# Reshaping a helical minibinder against a PTS system IIA subunit

The target is a IIA subunit of a phosphotransferase system (PTS) from Bacillota, possibly a single domain of the full protein.

Target sequence: MTDRSKMSLEEISFQIILYAGNARSFSMEGIALAREKKFEEARKKIEDAESAFVEAHHFQTELLQTEANGEPITPSVLLVHAQDHLMTSMTVKELAAEIIFLHESK

The starting design is a 73-residue minibinder: DEELIESLKKSIKYDFKTIKLFEKIKNRLEKKLEKDPDDKEIKFQIAIIDYLIEKWEEHAKDLMEILIIAMAQ

The predicted pose of the binder on its target:
């Protein structure tokens, strides 16, 4: 029996890891492009990073609402791993955008 | 950069929202531990949530420092 309409805490955590990782990768690609003076391509990568981060954030919101709705979250190493990815992707995305802006402003 | 400043403010708000939820989870786990003070699994879960709260607080502090730098420009 397959419960495809319902996501477990583990599945939500995996989605956070995946999309946050994508957001971080796109952010780093954007920086690399800006260093090569390819600013239109760099901005496109930041847009891709923002889209991936929005997805990661949707799953984080779903996680938070699970506890608020009375479905207790059991903290685990997987949850820690997902939170680490989310935190690093947020910081990298913010800094990448600033780095690209600084390169373009030179 | 106004766009960076707005993005950082939004991210910091999310950080505090996350911290508040994890504090709720910690409170629930602490109440469970009172009923069974020797439960190693609950103790481990509390240790995990303490770690997460600390790391999210550090993350919020880091973003606030970046925000201060951005606003000084």
């Amino acid at each position: 029996m397959t419960d495809r309409s319902k996501m477990s805490l583990e599945e939500i955590s995996f989605q956070i890891i995946l999309y946050a990782g994508n957001a971080r990768s796109f952010s780093m690609e954007g920086i690399a492009l800006a260093r090569e003076k390819k600013f239109e391509e760099a901005r496109k990568k930041i847009e891709d990073a923002e889209s991936a981060f929005v997805e990661a954030h949707h799953f984080q919101t779903e996680l938070l609402q699970t506890e608020a709705n009375g479905e207790p979250i059991t903290p685990s190493v997987l949850l820690v791993h997902a939170q680490d990815h989310l935190m690093t992707s947020m910081t990298v995305k913010e800094l990448a955008a600033e780095i690209i802006f600084l390169h373009e402003s030179k | 950069d106004e766009e960076l400043i707005e993005s950082l403010k939004k991210s910091i708000k999310y950080d505090f929202k996350t911290i508040k939820l994890f504090e709720k989870i910690k409170n629930r786990l602490e109440k469970k531990l009172e009923k069974d003070p020797d439960d190693k699994e609950i103790k481990f879960q509390i240790a995990i949530i303490d770690y997460l709260i600390e790391k999210w607080e550090e993350h919020a502090k880091d973003l606030m420092e970046i925000l201060i730098i951005a606003m000084a420009q």

It lays two helices across a largely helical site. The first runs from Leu4, beside target Glu98, to Arg28, which forms a salt bridge with target Glu67 and reaches the target's Pro72–Ser76 loop. The second sets Leu52 against target Leu79, Val80 and Gln83, and Trp56 against target Gln83, Leu86, Met87 and Met90.

All structures and binding changes here come from a computational model, and none has been measured. Each step edits the best binder so far, called the parent sequence, and is compared with it.

## Step 1: Ser11→Asp

The Ser11→Asp substitution is predicted to enhance affinity for the target. In the first helix, serine touches target Met90 and hydrogen-bonds to target Glu94. Aspartate keeps the methionine contact and forms a salt bridge with target Lys93, which probably outweighs the nearby negative charge of Glu94. This variant becomes the parent sequence.

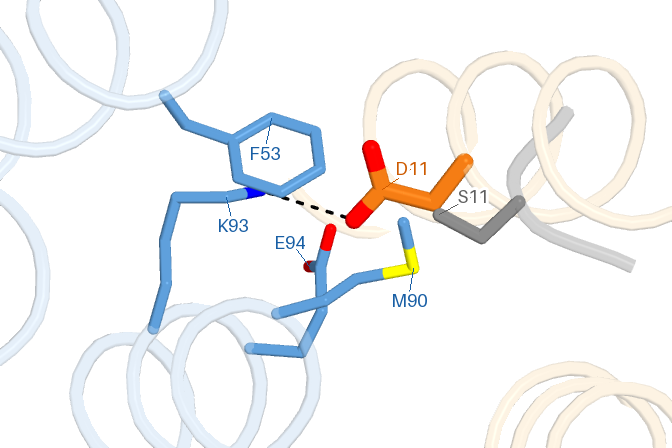
Ser11→Asp near target Met90, Lys93 and Glu94, with the old side chain in gray, the new one in orange and target residues in blue. Throughout, dashed lines are the polar contacts of just the one model drawn; some don't hold up in repeat predictions, and the text doesn't count them.

## Step 2: Asp1→Met, Leu21→Met, Leu52→Tyr

Between the parent sequence and this variant, the better predicted binder is the parent, by far. The model cannot place the variant reliably, so its contacts are unknown. Asp1 only grazes the target, whereas both leucines sit in the interface. A tyrosine might crowd target Leu79 and Val80, but the edits cannot be separated.

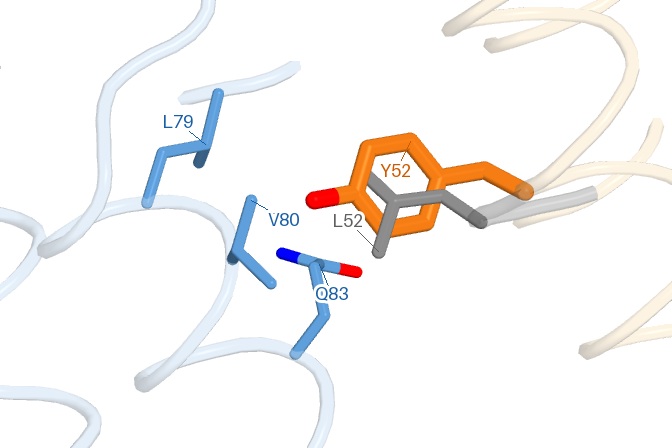
Leu52→Tyr with target Leu79, Val80 and Gln83.

## Step 3: Ser7→Lys, Lys24→Tyr

Swapping in Ser7→Lys and Lys24→Tyr is expected to leave a weaker binder. Position 7 gives up its hydrogen bond to target Glu94 and lies against target Glu50, without a salt bridge. Position 24, previously free, now touches target Glu67. These new contacts may be poor compensation for the lost bond.

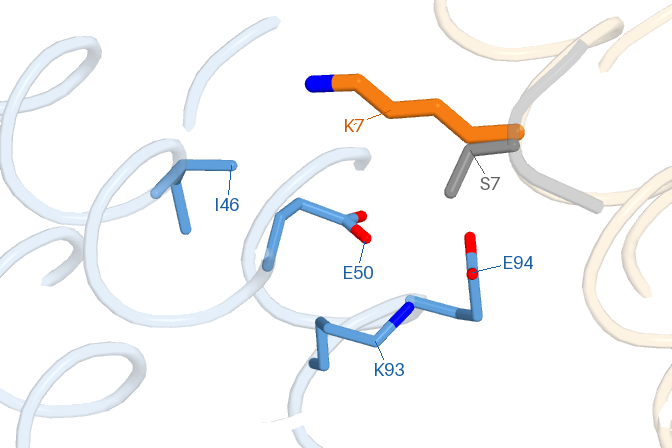
Ser7→Lys among target Glu50, Lys93 and Glu94.

## Step 4: Leu21→Phe, Ile49→Tyr, Leu52→Val

Carrying Leu21→Phe, Ile49→Tyr and Leu52→Val, the binder greatly underperforms the parent sequence in predicted binding. Both new rings reach target Ile73, while binder Arg28 and Leu29 lose contacts with that loop. The shorter Val52 leaves target Leu79 and only brushes Val80 and Gln83. Added bulk in one place apparently fails to repay a gap in another.

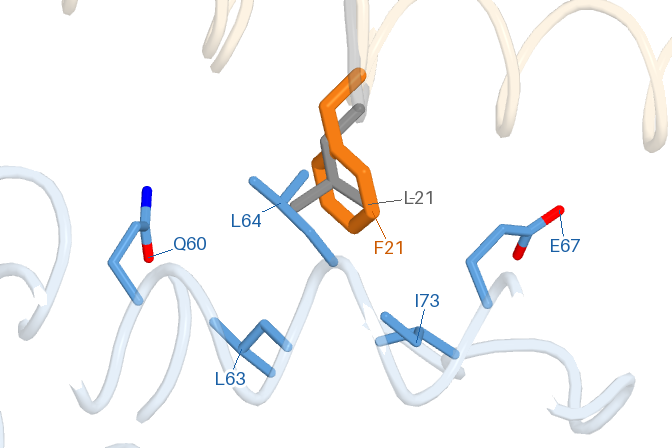
Leu21→Phe beside target Leu63, Leu64, Glu67 and Ile73.

## Step 5: Asp11→Ser, Asp15→Ala, Met64→Ala

With Asp11→Ser, Asp15→Ala and Met64→Ala, computed binding comes out weaker than for the parent sequence. Binder positions 15 and 64 have little or no target contact either way. Restoring serine removes the salt bridge to target Lys93, the likeliest cause given step 1.

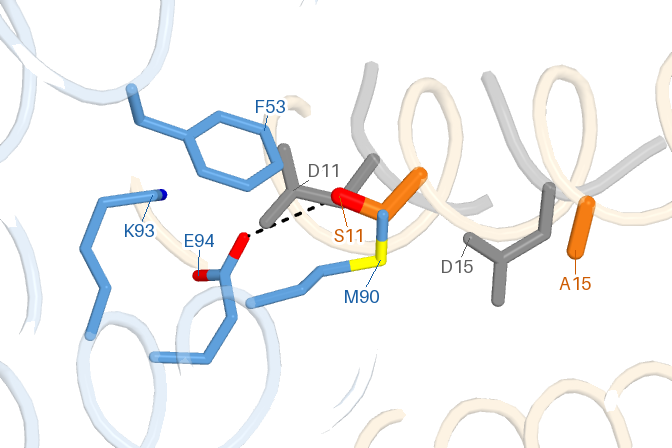
Asp11→Ser and Asp15→Ala with target Phe53, Met90, Lys93 and Glu94.

## Step 6: Asp15→Leu, Arg28→Glu

The Asp15→Leu and Arg28→Glu substitutions sharply reduce predicted affinity. Position 15 still just skims target Met90. At position 28, the salt bridge with target Glu67 gives way to a pairing of negative charges, and contacts with target Pro72 and Ile73 disappear. Charge reversal is the probable culprit, though it is not tested alone.

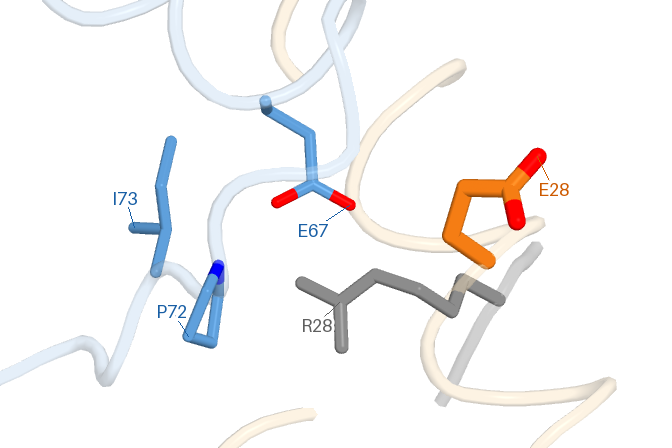
Arg28→Glu with target Glu67, Pro72 and Ile73.

## Step 7: Gln45→Tyr, Lys55→Ala

Of the parent sequence and this variant, the model picks the parent as the better binder. In the second helix, Tyr45 adds target Thr74 to its contact with Pro75, and Ala55 still touches target Met87. Binder Arg28 shifts from the loop toward the backbone of target Glu67. These changes offer no clear explanation.

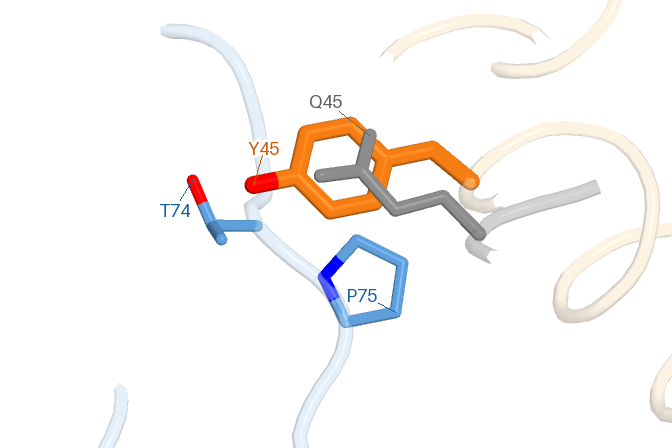
Gln45→Tyr beside target Thr74 and Pro75.

## Step 8: Phe22→Met, Ile25→Val

Introducing Phe22→Met and Ile25→Val makes for a much weaker binder in the model. Methionine keeps target Gln83 and adds Leu64, while valine trades target Ile73 for Ala68. Binder Leu21 also changes neighbors, suggesting that the first helix settles differently once a rigid ring becomes a flexible chain and a nearby side chain shrinks.

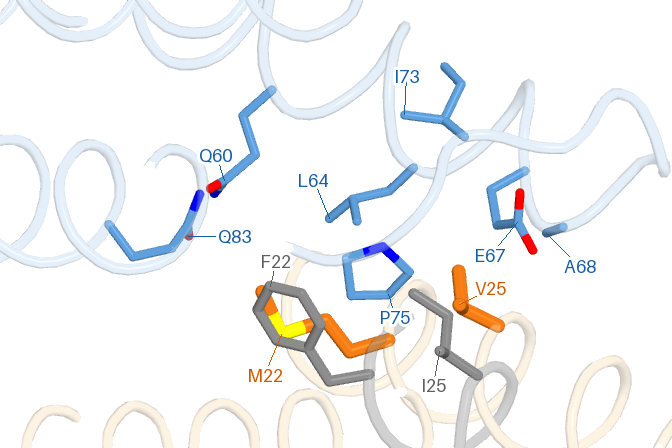
Phe22→Met and Ile25→Val with target Leu64, Glu67, Ala68, Ile73 and Gln83.

## Step 9: Asp11→Leu

The binder carrying Asp11→Leu falls far short of the parent sequence in predicted binding. Leucine gains contact with target Phe53 but cannot pair with target Lys93, and binder Leu8 comes away from target Glu94. Despite the nearby methionine and phenylalanine, this spot seems to reward charge pairing over hydrophobic bulk.

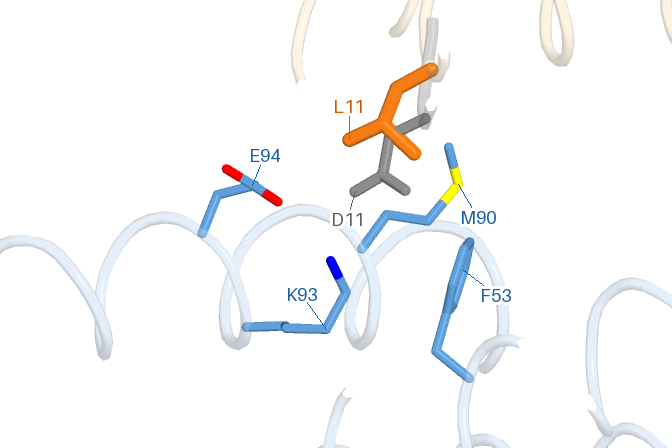
Asp11→Leu among target Phe53, Met90, Lys93 and Glu94.

## Step 10: Phe22→Tyr, Ile49→Leu

With Phe22→Tyr and Ile49→Leu, modelled binding is weaker than for the parent sequence. Tyrosine adds a hydrogen bond to target Gln83, and position 49 stays on target Pro75. A hydroxyl must shed water to enter an interface, so the new bond may bring no net gain, although the leucine could also be responsible.

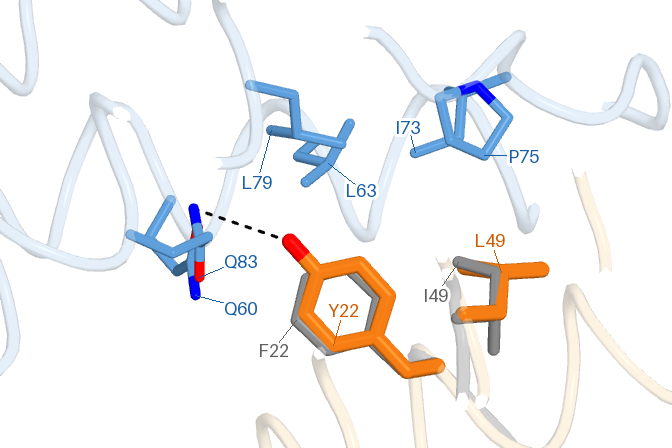
Phe22→Tyr and Ile49→Leu with target Pro75, Leu79 and Gln83.

## Step 11: Tyr14→Phe, Asp15→Ser

The Tyr14→Phe and Asp15→Ser substitutions increase predicted affinity. Tyrosine lies against target Phe53 and His57, whereas phenylalanine contacts His57, Gln60, Leu86 and Met90. Losing the hydroxyl plausibly lets the ring settle toward nonpolar side chains. Ser15 remains marginal to the interface, but its share is unknown. Both edits join the parent sequence.

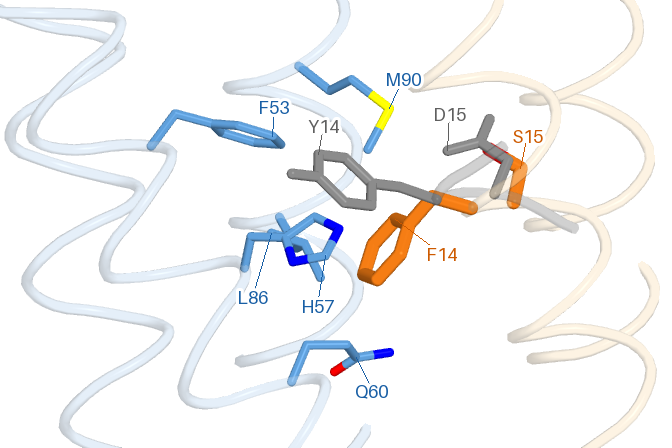
Tyr14→Phe and Asp15→Ser with target Phe53, His57, Gln60, Leu86 and Met90.

## Step 12: Ile25→Ala, Phe44→Arg, Gln45→Asp

Between the parent sequence and this variant, neither is clearly the better predicted binder. Ala25 loses target Ile73 but makes a backbone hydrogen bond to Glu67. Position 44 stays off the target, and Asp45 retains only target Pro75. Binder Arg28 releases target Pro72 and Ile73, so those contacts look dispensable here. The parent is kept.

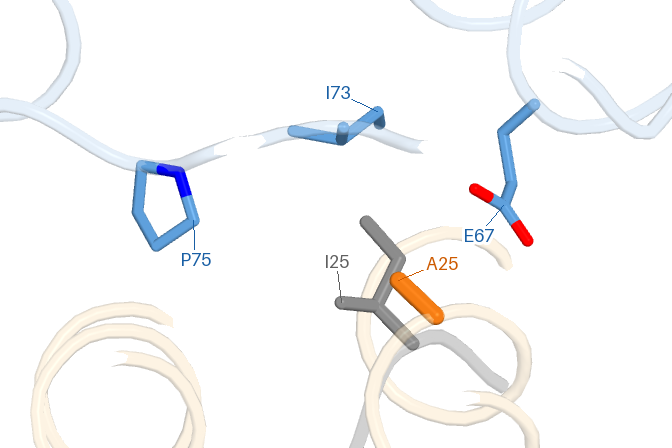
Ile25→Ala near target Glu67, Ile73 and Pro75.

## Step 13: Leu4→Ile, Gln45→Asp, Ile49→Phe

Swapping in Leu4→Ile, Gln45→Asp and Ile49→Phe should leave an about equally good binder, according to the model. Position 4 moves from target Glu94 and Glu98 to the nonpolar Ala97 and Phe101. Asp45 and Phe49 touch target Pro75, while other loop contacts lapse. Gains and losses may cancel, and the parent sequence stands.

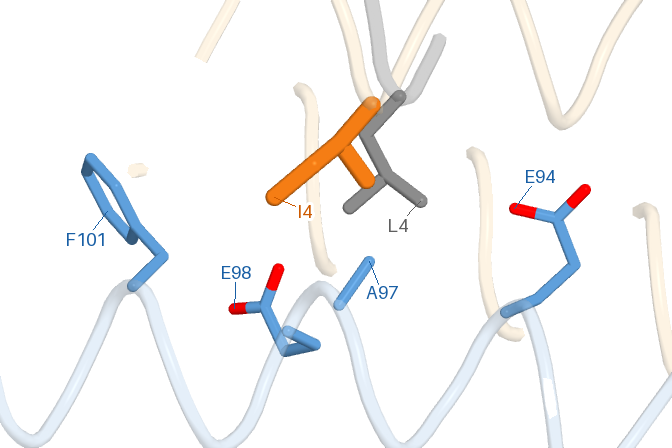
Leu4→Ile with target Glu94, Ala97, Glu98 and Phe101.

## Step 14: Phe22→His

With Phe22→His in place, the binder is predicted to underperform the parent sequence. The smaller, more polar ring hardly reaches target Gln83, and binder Phe14 loses target Leu86. Together with the methionine and tyrosine variants, this suggests that position 22 suits a full-sized nonpolar ring.

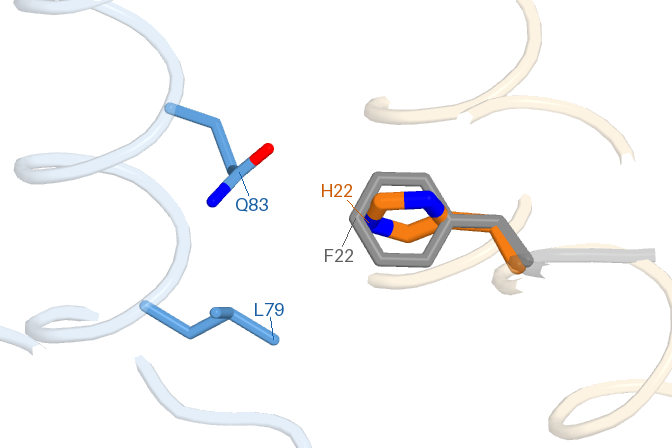
Phe22→His beside target Leu79 and Gln83.

## Step 15: Leu52→Val

With Leu52→Val, computed binding comes out weaker than for the parent sequence. Valine still meets target Val80 and Gln83 but no longer reaches Leu79. This isolates an edit from step 4 and suggests that leucine's length matters, although valine's poorer fit to helices may contribute.

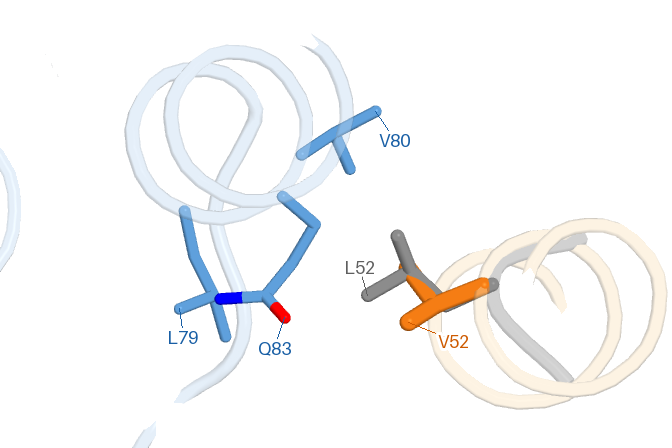
Leu52→Val with target Leu79, Val80 and Gln83.

## Step 16: Phe14→Gln, Gln45→Gly, Ile48→Val

The Phe14→Gln, Gln45→Gly and Ile48→Val substitutions are predicted to reduce affinity. Glutamine keeps only target His57 from the ring's former neighbors. Gly45 scarcely meets the target loop, and Val48 loses target Ser76. Every edit removes packing, so the cost may be shared.

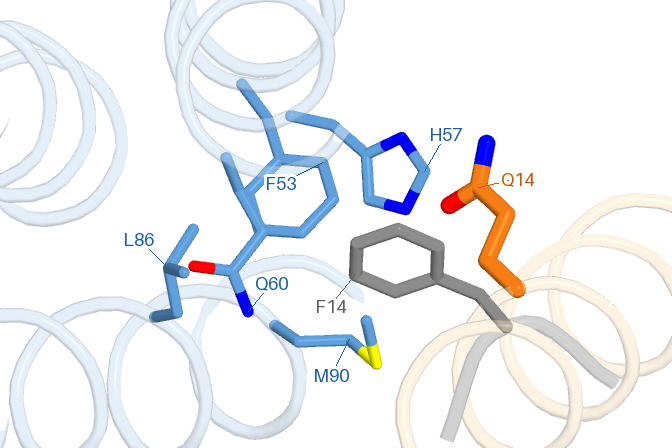
Phe14→Gln among target His57, Gln60, Leu86 and Met90.

## Step 17: Leu4→Ile, Lys24→Gln, Ala70→Val

Of the parent sequence and this variant, the better predicted binder is the variant. Ile4 leaves target Glu94 and Glu98 for Ala97, a more natural partner for a hydrocarbon side chain, and binder Asp1 settles against target Phe101. Val70 grazes target Glu98, while position 24 has no lasting contact. Ile4 also appears in the neutral step 13, so it cannot claim sole credit. All three edits are carried forward.

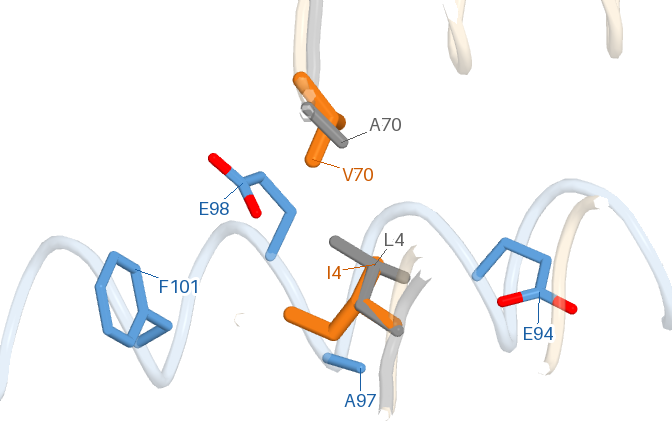
Leu4→Ile and Ala70→Val with target Glu94, Ala97, Glu98 and Phe101.

## Step 18: Leu21→Asp, Ile25→Leu, His59→Leu

Introducing Leu21→Asp, Ile25→Leu and His59→Leu is expected to leave a far weaker binder. Asp21 places a charge against nonpolar target Leu64 and loses contact with Glu67. Leu25 lets go of target Ile73, and Leu59 of target Met90. The unpaired charge is a plausible cause, though not an isolated one.

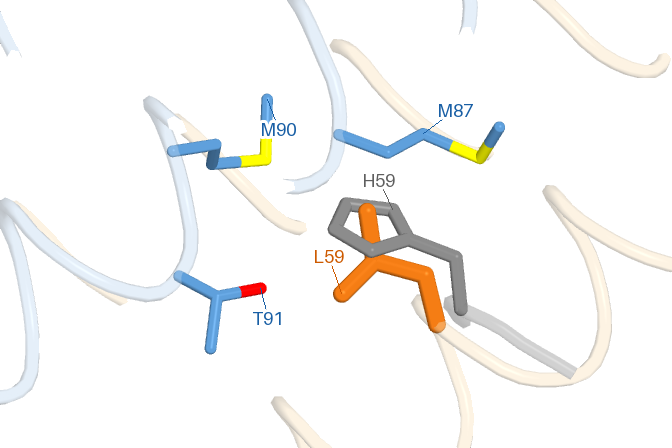
His59→Leu near target Met87, Met90 and Thr91.

## Step 19: Ile4→Gly, Leu8→Asn, Ile25→Arg

Bearing Ile4→Gly, Leu8→Asn and Ile25→Arg, the binder trails the parent sequence badly in predicted binding. Glycine loses target Ala97, while Asn8 stays against target Glu94. Arg25 gains a salt bridge with target Glu67 but gives up Ile73. Glycine and asparagine both tend to destabilize helices, which may outweigh the new charge pair.

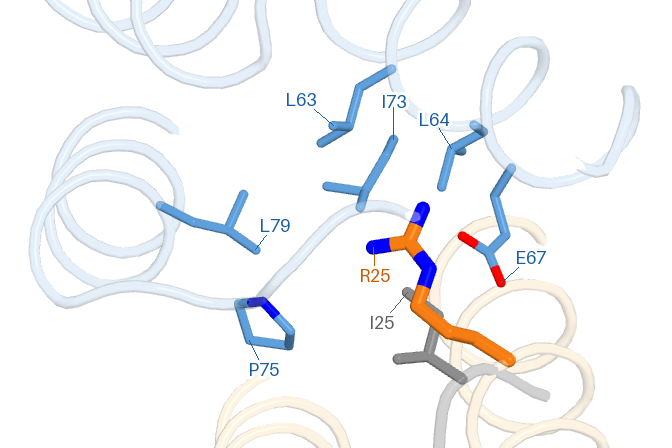
Ile25→Arg near target Leu64, Glu67 and Ile73.

## The final design

The best design overall comes from step 17 and carries Leu4→Ile, Ser11→Asp, Tyr14→Phe, Asp15→Ser, Lys24→Gln and Ala70→Val. It is predicted to bind far better than the starting design, with a confidently modelled interface.

Final sequence: DEEIIESLKKDIKFSFKTIKLFEQIKNRLEKKLEKDPDDKEIKFQIAIIDYLIEKWEEHAKDLMEILIIVMAQ

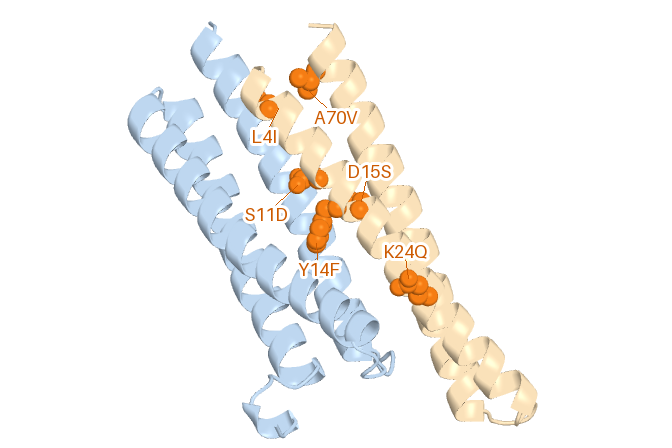
The final complex, with the target in pale blue, the binder in pale orange and side chains that differ from the start as orange spheres.

## What this target wants

The predictions favor a nonpolar center flanked by matched charges. Single edits give the firmest evidence: aspartate at binder position 11 to pair with target Lys93, phenylalanine at 22 against target Gln83, and leucine at 52 to reach target Leu79.

Combined edits more tentatively support phenylalanine at 14 near target Leu86 and Met90, leucine at 21 against target Leu64, arginine at 28 opposite target Glu67, and isoleucine at 4 on target Ala97. Binder Trp56 and His59 cover target Met87 and Met90, though the tryptophan is never varied. Some contacts with the target loop appear negotiable.

The predictions disfavor a hydrophobic replacement at 11, more polar rings at 22 and a shorter side chain at 52, and probably also negative charge at 21 or 28. An added hydrogen bond or salt bridge does not ensure a predicted gain, so weigh each against the packing lost around it.